# An antibody Fv against thioredoxin, mutation by mutation

The surface this antibody covers lies around the active site of a Bacillaceae thioredoxin. It has an exposed tryptophan, a stretch of proline, methionine and phenylalanine side chains, and both acidic and basic residues around them.

Target sequence: MSKVMVVNESNFDEVVSSNEVAVIKFGAPWCGPCKMIAPVLDSLSTSMENVSFGDVNIDENGMLAEKFNIMSVPTILIFKNGSVAKQSLGFSPEDKLKDLISKYL

Starting design: VH: EVQLEESGPELVKPGASVKISCKASGYDFANYAINWLRQKPGQGLEWIGWVGVDGPFYNEKFKDKATLTADTSSSIVYMHLSSLTSDDNAVYFCTRDSIFASFAYWGEGTLLTVSS VL: DILMTQTPLSLPVSLGDQASISCRSSQSLLYENGNNLLEWYLQKPGQSPTLLIYKASNRASGVPDRFSGSGSGTDFTLKISRVEAEDLGVYYCFQPYSLLETFGAGTKLEVK

In silico complex, binder last:
Amino acid sequence: MSKVMVVNESNFDEVVSSNEVAVIKFGAPWCGPCKMIAPVLDSLSTSMENVSFGDVNIDENGMLAEKFNIMSVPTILIFKNGSVAKQSLGFSPEDKLKDLISKYL
Amino acid sequence: EVQLEESGPELVKPGASVKISCKASGYDFANYAINWLRQKPGQGLEWIGWVGVDGPFYNEKFKDKATLTADTSSSIVYMHLSSLTSDDNAVYFCTRDSIFASFAYWGEGTLLTVSS
Amino acid sequence: DILMTQTPLSLPVSLGDQASISCRSSQSLLYENGNNLLEWYLQKPGQSPTLLIYKASNRASGVPDRFSGSGSGTDFTLKISRVEAEDLGVYYCFQPYSLLETFGAGTKLEVK
């Protein structure tokens, strides 16, 4: 069962702080590569314990997209202890993304 | 400015293969996928698939006809079309999204003519 | 697969007329966030298509306000309040809702 949380302005800080590492995807439902990375994140959310996973729809969360200067979709931000540690742009397959996230564990 | 430059028109024989290119400039190529679309003469548009650094992903209708690849070092996307027939006569477009919509930027199109 | 049905297929007009183009989807395009995932494109003669409308009702940059999109769920409309010569061409609706993204067959706007 996927553990990817729906993230908006009201719960963003809580989600980012819920674990030492948080992985937040900024995407849009019309975006083809965003639709393909969604199952990648679903799979990782069930296999990577102690990592929080969130999904921000930029069409509804313009202020979050602006705050983090989101210029393309999908954009994945990896947070370490509440701060942005890494950005991954565009579609990324599961193994590649897992390796990237693991560097911050 | 974002630009997508497609290769020139192709005239090929039935049964042959062709490789059409789309050279991207004006943005960081690695951050975006490129879509391919087909438009047969006098007809509408069909989505073929997309590819970027990773992928490709296909419309099932085209998975046995088209192969999409990308060369990140040159910022070029390729579409290989195999076993060509007159049914493949079309203009082929490459496109890229924006943060708002699916097909914000378009190449000029590549005319493919399969003739004996 | 989501079938996109446009009507009419051909729409002859006099310049200055209002024009209305319908697009009907076989499944709802209303996403859970309340956005309708429906885009409109115009292809002028001899040119590549260009984006007109995204999310059913939002005009793309540079699109005149005489173009408006409306509708929800399965029924969508593109309206042109006063047709100008530069508006002639083929209009396509497009759904990016499903993994298999599809276009309507097009509506040709032409002078009668």

Every structure and outcome here is a model's prediction, not an experimental finding. Residues are numbered sequentially along each chain, without a standard antibody scheme. Each variant is made from, and compared with, the best design so far, called the parent.

## Heavy-chain Asp54→Phe

Heavy-chain Asp54, in CDR-H2, rests against target Phe91 and Pro93 and forms a salt bridge with target Lys96. Does Asp54→Phe make the modelled binder stickier?

No, it is predicted to be less sticky, and Asp54 stays. The ring touches target Phe91, Ser92, Pro93 and Lys96, but cannot pair with the lysine's charge. The added packing probably fails to repay the lost salt bridge.

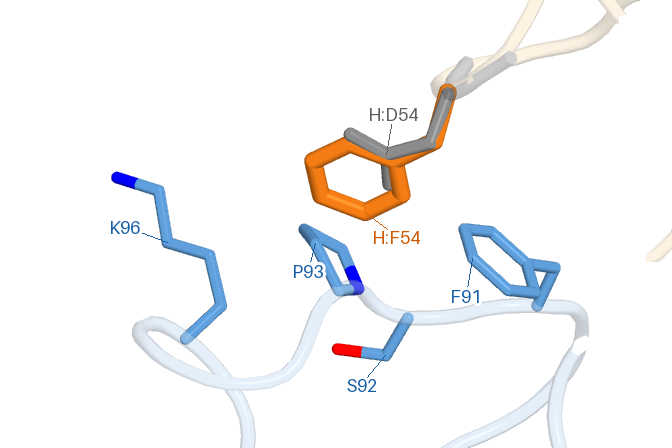
Heavy-chain Asp54→Phe, with the old side chain in grey, the new one in orange, and target Phe91, Ser92, Pro93 and Lys96 in blue. In every panel, a dashed line is a polar contact in that particular model; a bond that most other predictions lack is treated as absent in the text.

## Heavy-chain Phe100→Tyr

Heavy-chain Phe100, in CDR-H3, only grazes target Trp30. What does Phe100→Tyr do to the predicted affinity?

Nothing meaningful; computed affinity holds steady and the parent is unchanged. Tyrosine meets the tryptophan just as lightly, and its added hydroxyl appears to find no partner on the target.

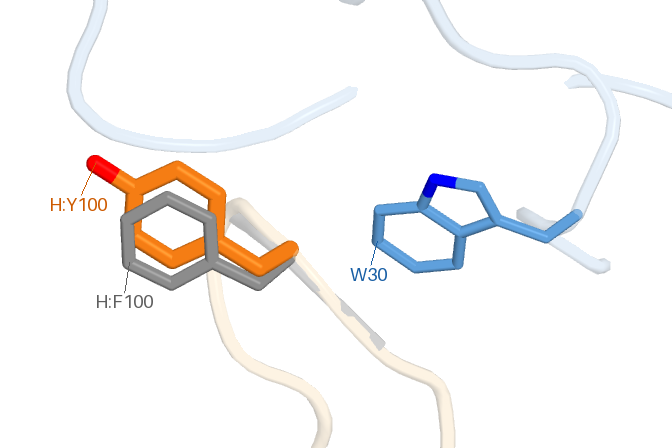
Heavy-chain Phe100→Tyr beside target Trp30.

## Light-chain Asn35→Leu

Light-chain Asn35, in CDR-L1, makes faint contact with target Asp59. If we make Asn35→Leu, do we lose predicted affinity?

No, it is kept in the model, but with no clear gain the mutation is left behind. Leucine lies more fully against target Asp59, though a hydrocarbon side chain presumably has little to offer a carboxylate.

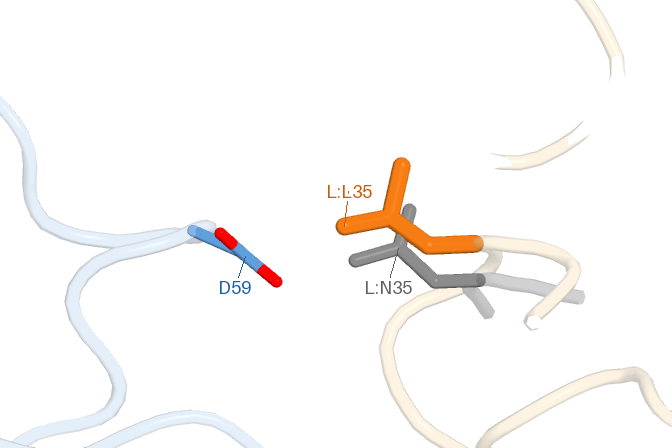
Light-chain Asn35→Leu beside target Asp59.

## Heavy-chain Ile99→Leu

Heavy-chain Ile99, in CDR-H3, sits against target Ile58 and Met71. Does Ile99→Leu favour binding in the model or disfavour it?

It is predicted to favour binding, and this variant becomes the parent. Leucine keeps those contacts and also reaches target Ser72. The two side chains are isomers of similar hydrophobicity, so shape is the likely explanation: branching farther from the backbone may let leucine settle better onto this patch.

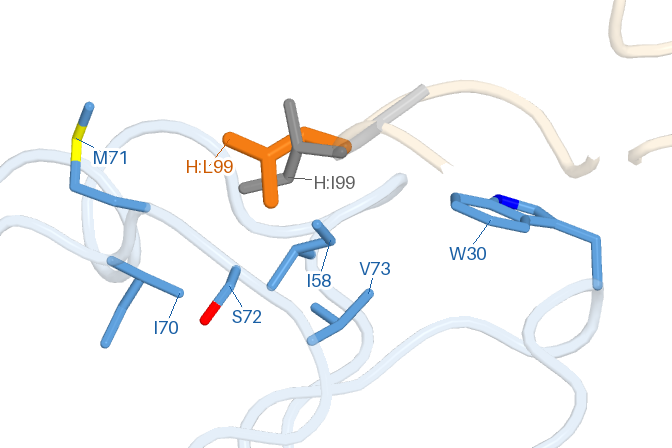
Heavy-chain Ile99→Leu among target Trp30, Ile58, Ile70, Met71, Ser72 and Val73.

## Light-chain Leu99→Asp

Light-chain Leu99, in CDR-L3, leans on target Lys35. Hypothetically, would Leu99→Asp make the antibody worse or better at binding?

Neither, according to the prediction, so the leucine remains. Aspartate hardly reaches the lysine and forms no salt bridge with it. Target Lys35 already pairs with light-chain Glu101, which may leave little for another acid to add. The leucine's own contact also seems to matter little.

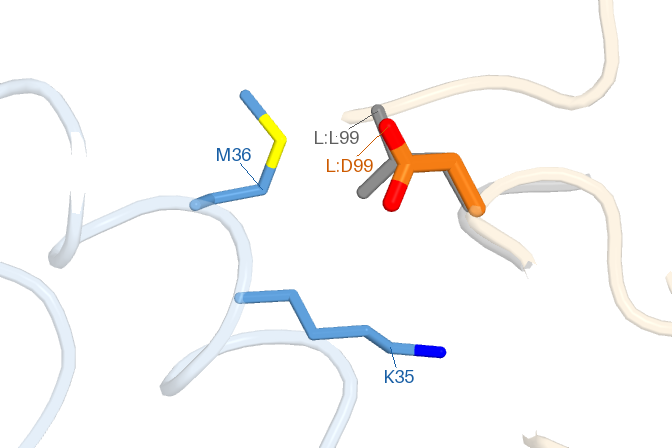
Light-chain Leu99→Asp near target Lys35 and Met36.

## Light-chain Leu37→Tyr

Light-chain Leu37, in CDR-L1, nestles against target Pro29 and Trp30. Does Leu37→Tyr make the modelled antibody stickier?

No, it is computed to be less sticky, and the parent keeps leucine. Tyrosine still touches both residues and adds a hydrogen bond to target Asp59, so the contacts alone do not explain the loss. The larger, rigid ring may crowd a space that leucine fills comfortably.

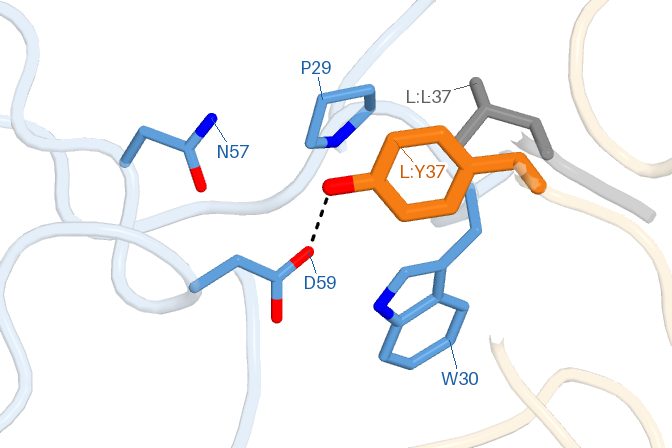
Light-chain Leu37→Tyr with target Pro29, Trp30, Asn57 and Asp59.

## Heavy-chain Ala33→Phe

Heavy-chain Ala33, in CDR-H1, just brushes target Pro33. What does Ala33→Phe do to the computed affinity?

It lowers the predicted affinity sharply, and the variant is dropped. The ring contacts target Pro33, Gly90 and Phe91, while heavy-chain Trp50 loses its contact with that same Phe91. The new bulk probably intrudes on packing that was already in place, so a light touch need not mean spare room.

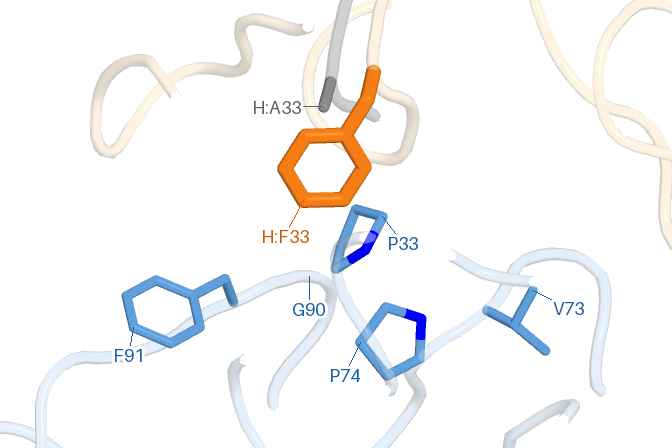
Heavy-chain Ala33→Phe with target Pro33, Val73, Pro74, Gly90 and Phe91.

## Heavy-chain Ser102→Ile

Heavy-chain Ser102, in CDR-H3, lies just within reach of target Trp30. If we make Ser102→Ile, do we lose affinity in the model?

Yes, predicted affinity falls steeply, and serine stays. The model cannot place this variant reliably on the target, so there are no new contacts to interpret. One possibility is that a bulky, branched side chain disturbs the shape of CDR-H3 near the tryptophan.

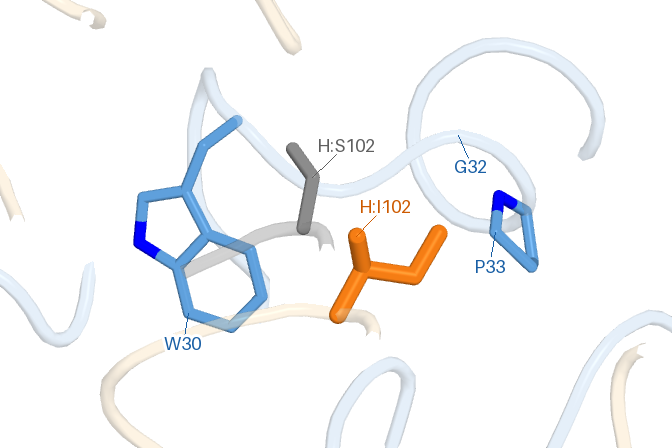
Heavy-chain Ser102→Ile with target Trp30, Gly32 and Pro33.

## Light-chain Tyr31→Asn

Light-chain Tyr31, in CDR-L1, lies against target Pro29. Does Tyr31→Asn favour predicted binding or disfavour it?

It disfavours binding in the model, so tyrosine is retained. Asparagine scarcely meets the proline, and nearby light-chain Asn33 loses its hydrogen bond to target Glu60. Aromatic rings often stack well against proline, and this one may also help position the rest of its loop.

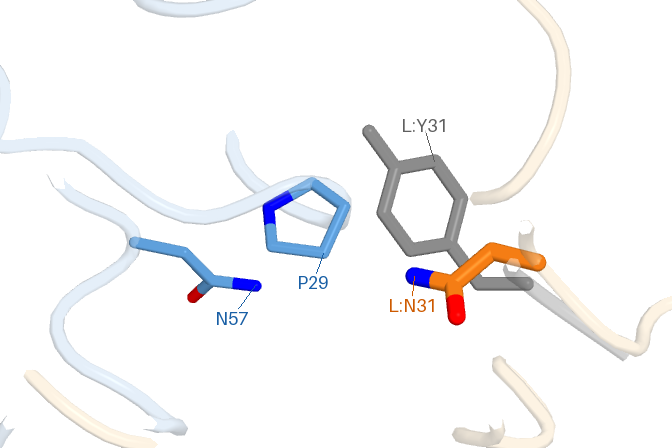
Light-chain Tyr31→Asn near target Pro29 and Asn57.

## Heavy-chain Phe100→Tyr, next to Leu99

Heavy-chain Phe100 still skims target Trp30, but its CDR-H3 neighbour is now Leu99. Hypothetically, would Phe100→Tyr make this parent worse or better at binding?

Neither better nor worse, the model suggests, and phenylalanine stays. The tyrosine's contact with the tryptophan is again marginal. In both backgrounds the hydroxyl seems to be tolerated without contributing.

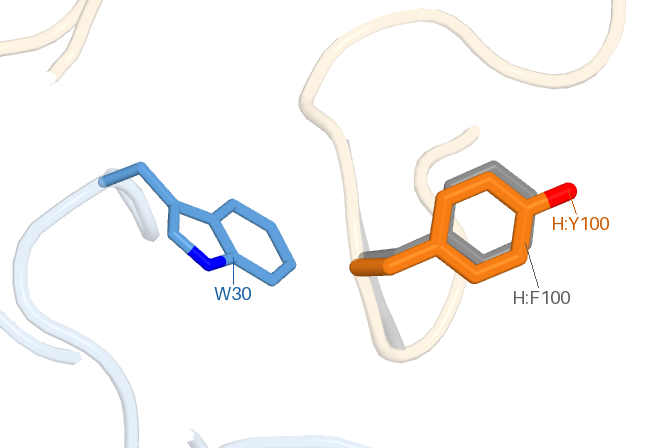
Heavy-chain Phe100→Tyr shown with target Trp30.

## Light-chain Leu37→Trp

Light-chain Leu37 remains in contact with target Pro29 and Trp30. Does Leu37→Trp make the binder stickier in the model?

No, it is predicted to be far less sticky, and the mutation is discarded. No trustworthy bound arrangement emerges. Since tyrosine hurts here and the still larger tryptophan hurts more, limited space is a plausible reason for both results.

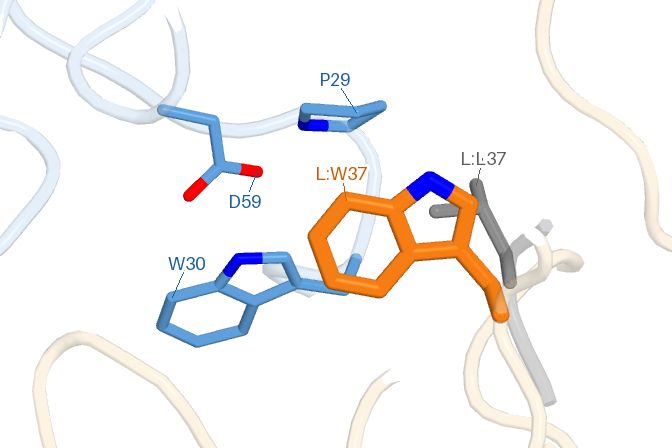
Light-chain Leu37→Trp with target Pro29, Trp30 and Asp59.

## Light-chain Asn33→Asp

Light-chain Asn33, in CDR-L1, touches target Glu60 and hydrogen-bonds to it. What does Asn33→Asp do to the predicted affinity?

It raises the computed affinity, making this variant the new parent. Aspartate still touches target Glu60 but now hydrogen-bonds to target Asn57. There are apparent costs: it sits near the negative charge of target Asp59, and heavy-chain Leu99 loses contact with target Ile58. A carboxylate is a good acceptor for an amide, so the new bond may outweigh them, though the contacts explain the gain only in part.

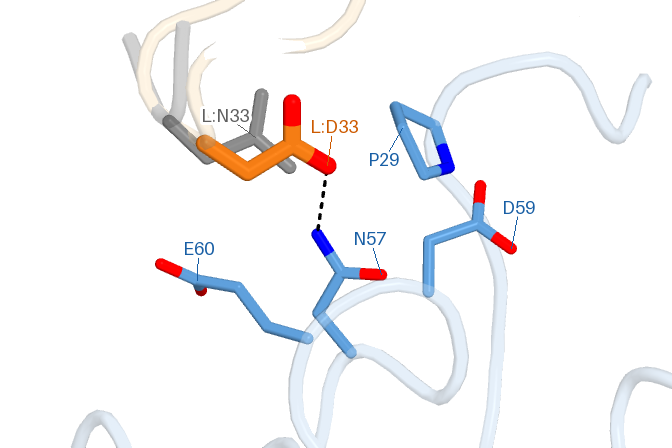
Light-chain Asn33→Asp with target Pro29, Asn57, Asp59 and Glu60.

## Heavy-chain Asn31→Ala

Heavy-chain Asn31, in CDR-H1, rests on target Leu89. If we make Asn31→Ala, do we lose modelled affinity?

No, we are predicted to gain it, and the mutation joins the parent. Alanine touches the same leucine. A small methyl group probably suits this nonpolar neighbour better than an amide, which pays a price when partly shielded from water without a hydrogen-bond partner.

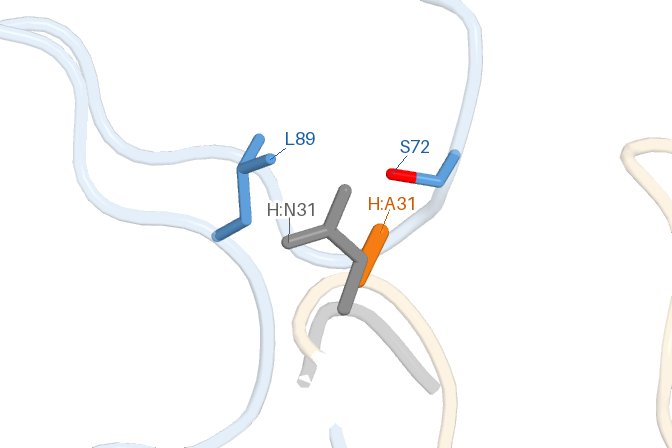
Heavy-chain Asn31→Ala near target Ser72 and Leu89.

## Heavy-chain Ala31→Lys

Heavy-chain Ala31 now supplies the contact with target Leu89. Does Ala31→Lys favour computed binding or disfavour it?

It is predicted to disfavour binding, so alanine stays. Lysine also lies against the leucine and gains no salt bridge. As with asparagine, a larger side chain with a water-loving end seems a poorer match for this spot.

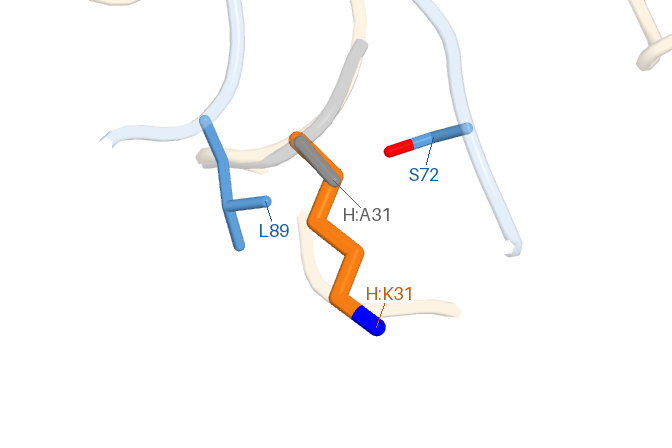
Heavy-chain Ala31→Lys near target Ser72 and Leu89.

## Heavy-chain Ala30→Val

Heavy-chain Ala30, in CDR-H1, has only a glancing contact with target Leu89. Hypothetically, would Ala30→Val make binding worse or better?

Neither, by the prediction, and the parent stands. Valine brushes target Leu89 and Gly90, while elsewhere light-chain Leu37 loses contact with target Trp30, with no evident net effect. Heavy-chain position 30 is probably too peripheral for a slightly larger side chain to matter.

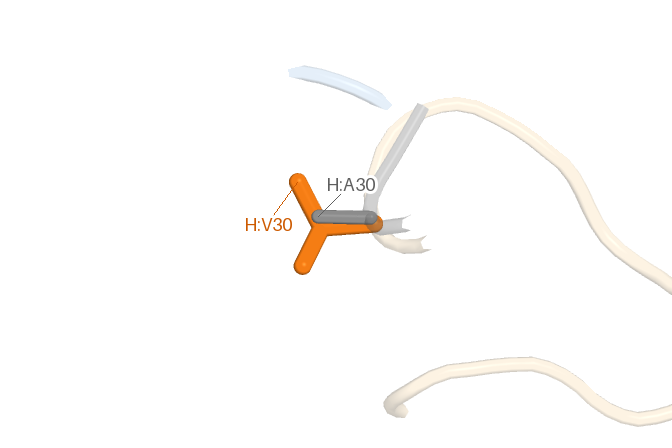
Heavy-chain Ala30→Val, with no target residue close enough to be drawn.

## Heavy-chain Asn31→Ala and Ile99→Leu with light-chain Asn33→Asp

The best design carries these three mutations. It is predicted to bind far better than the starting antibody, and its interface is modelled with confidence.

Final design: VH: EVQLEESGPELVKPGASVKISCKASGYDFAAYAINWLRQKPGQGLEWIGWVGVDGPFYNEKFKDKATLTADTSSSIVYMHLSSLTSDDNAVYFCTRDSLFASFAYWGEGTLLTVSS VL: DILMTQTPLSLPVSLGDQASISCRSSQSLLYEDGNNLLEWYLQKPGQSPTLLIYKASNRASGVPDRFSGSGSGTDFTLKISRVEAEDLGVYYCFQPYSLLETFGAGTKLEVK

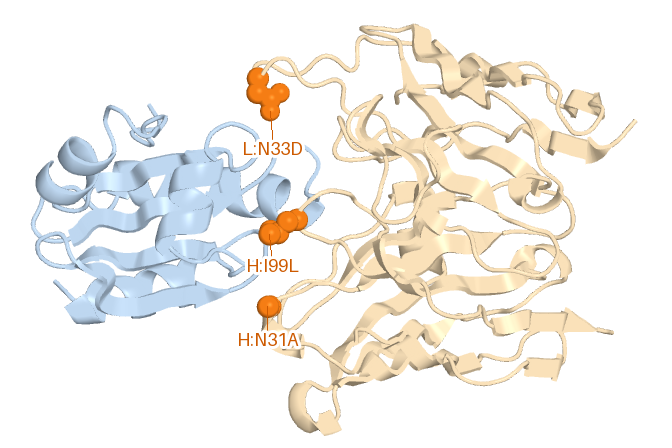
The whole final complex, with the target in pale blue, the binder in pale orange and the side chains that differ from the start as orange spheres.

## What does this target want from a binder?

The predictions favour a close fit around the active site. Target Pro29 and Trp30 are covered by light-chain Tyr31, Leu37 and Pro96 and heavy-chain Asp97. Here the model prefers an aromatic ring to a short amide at light-chain position 31, and a medium aliphatic side chain at light-chain position 37. On the neighbouring nonpolar patches, it favours leucine at heavy-chain position 99, against target Met71 and Ser72, and small, nonpolar alanine at heavy-chain position 31, against target Leu89.

Acidic side chains are favoured where they have a specific partner: heavy-chain Asp54 with target Lys96, and light-chain Asp33 with target Asn57.

Other parts of the modelled interface are untested by mutation. Heavy-chain Trp50 covers target Gly32, Pro33, Met36 and Phe91, and heavy-chain Phe57 shares the methionine. Heavy-chain Tyr32 hydrogen-bonds to the backbone of target Met71, while light-chain Glu101 and the CDR-L3 backbone hold target Lys35.

Above all, the predictions argue against added bulk at heavy-chain positions 33 and 102 and light-chain position 37. They also discourage trading the heavy-chain Asp54 salt bridge for a ring, or placing lysine at heavy-chain position 31. The mutations tried at heavy-chain positions 30 and 100 and light-chain positions 35 and 99 change little. On this surface, the predicted gains come from modest adjustments of shape and polarity that leave the side chain no larger than before.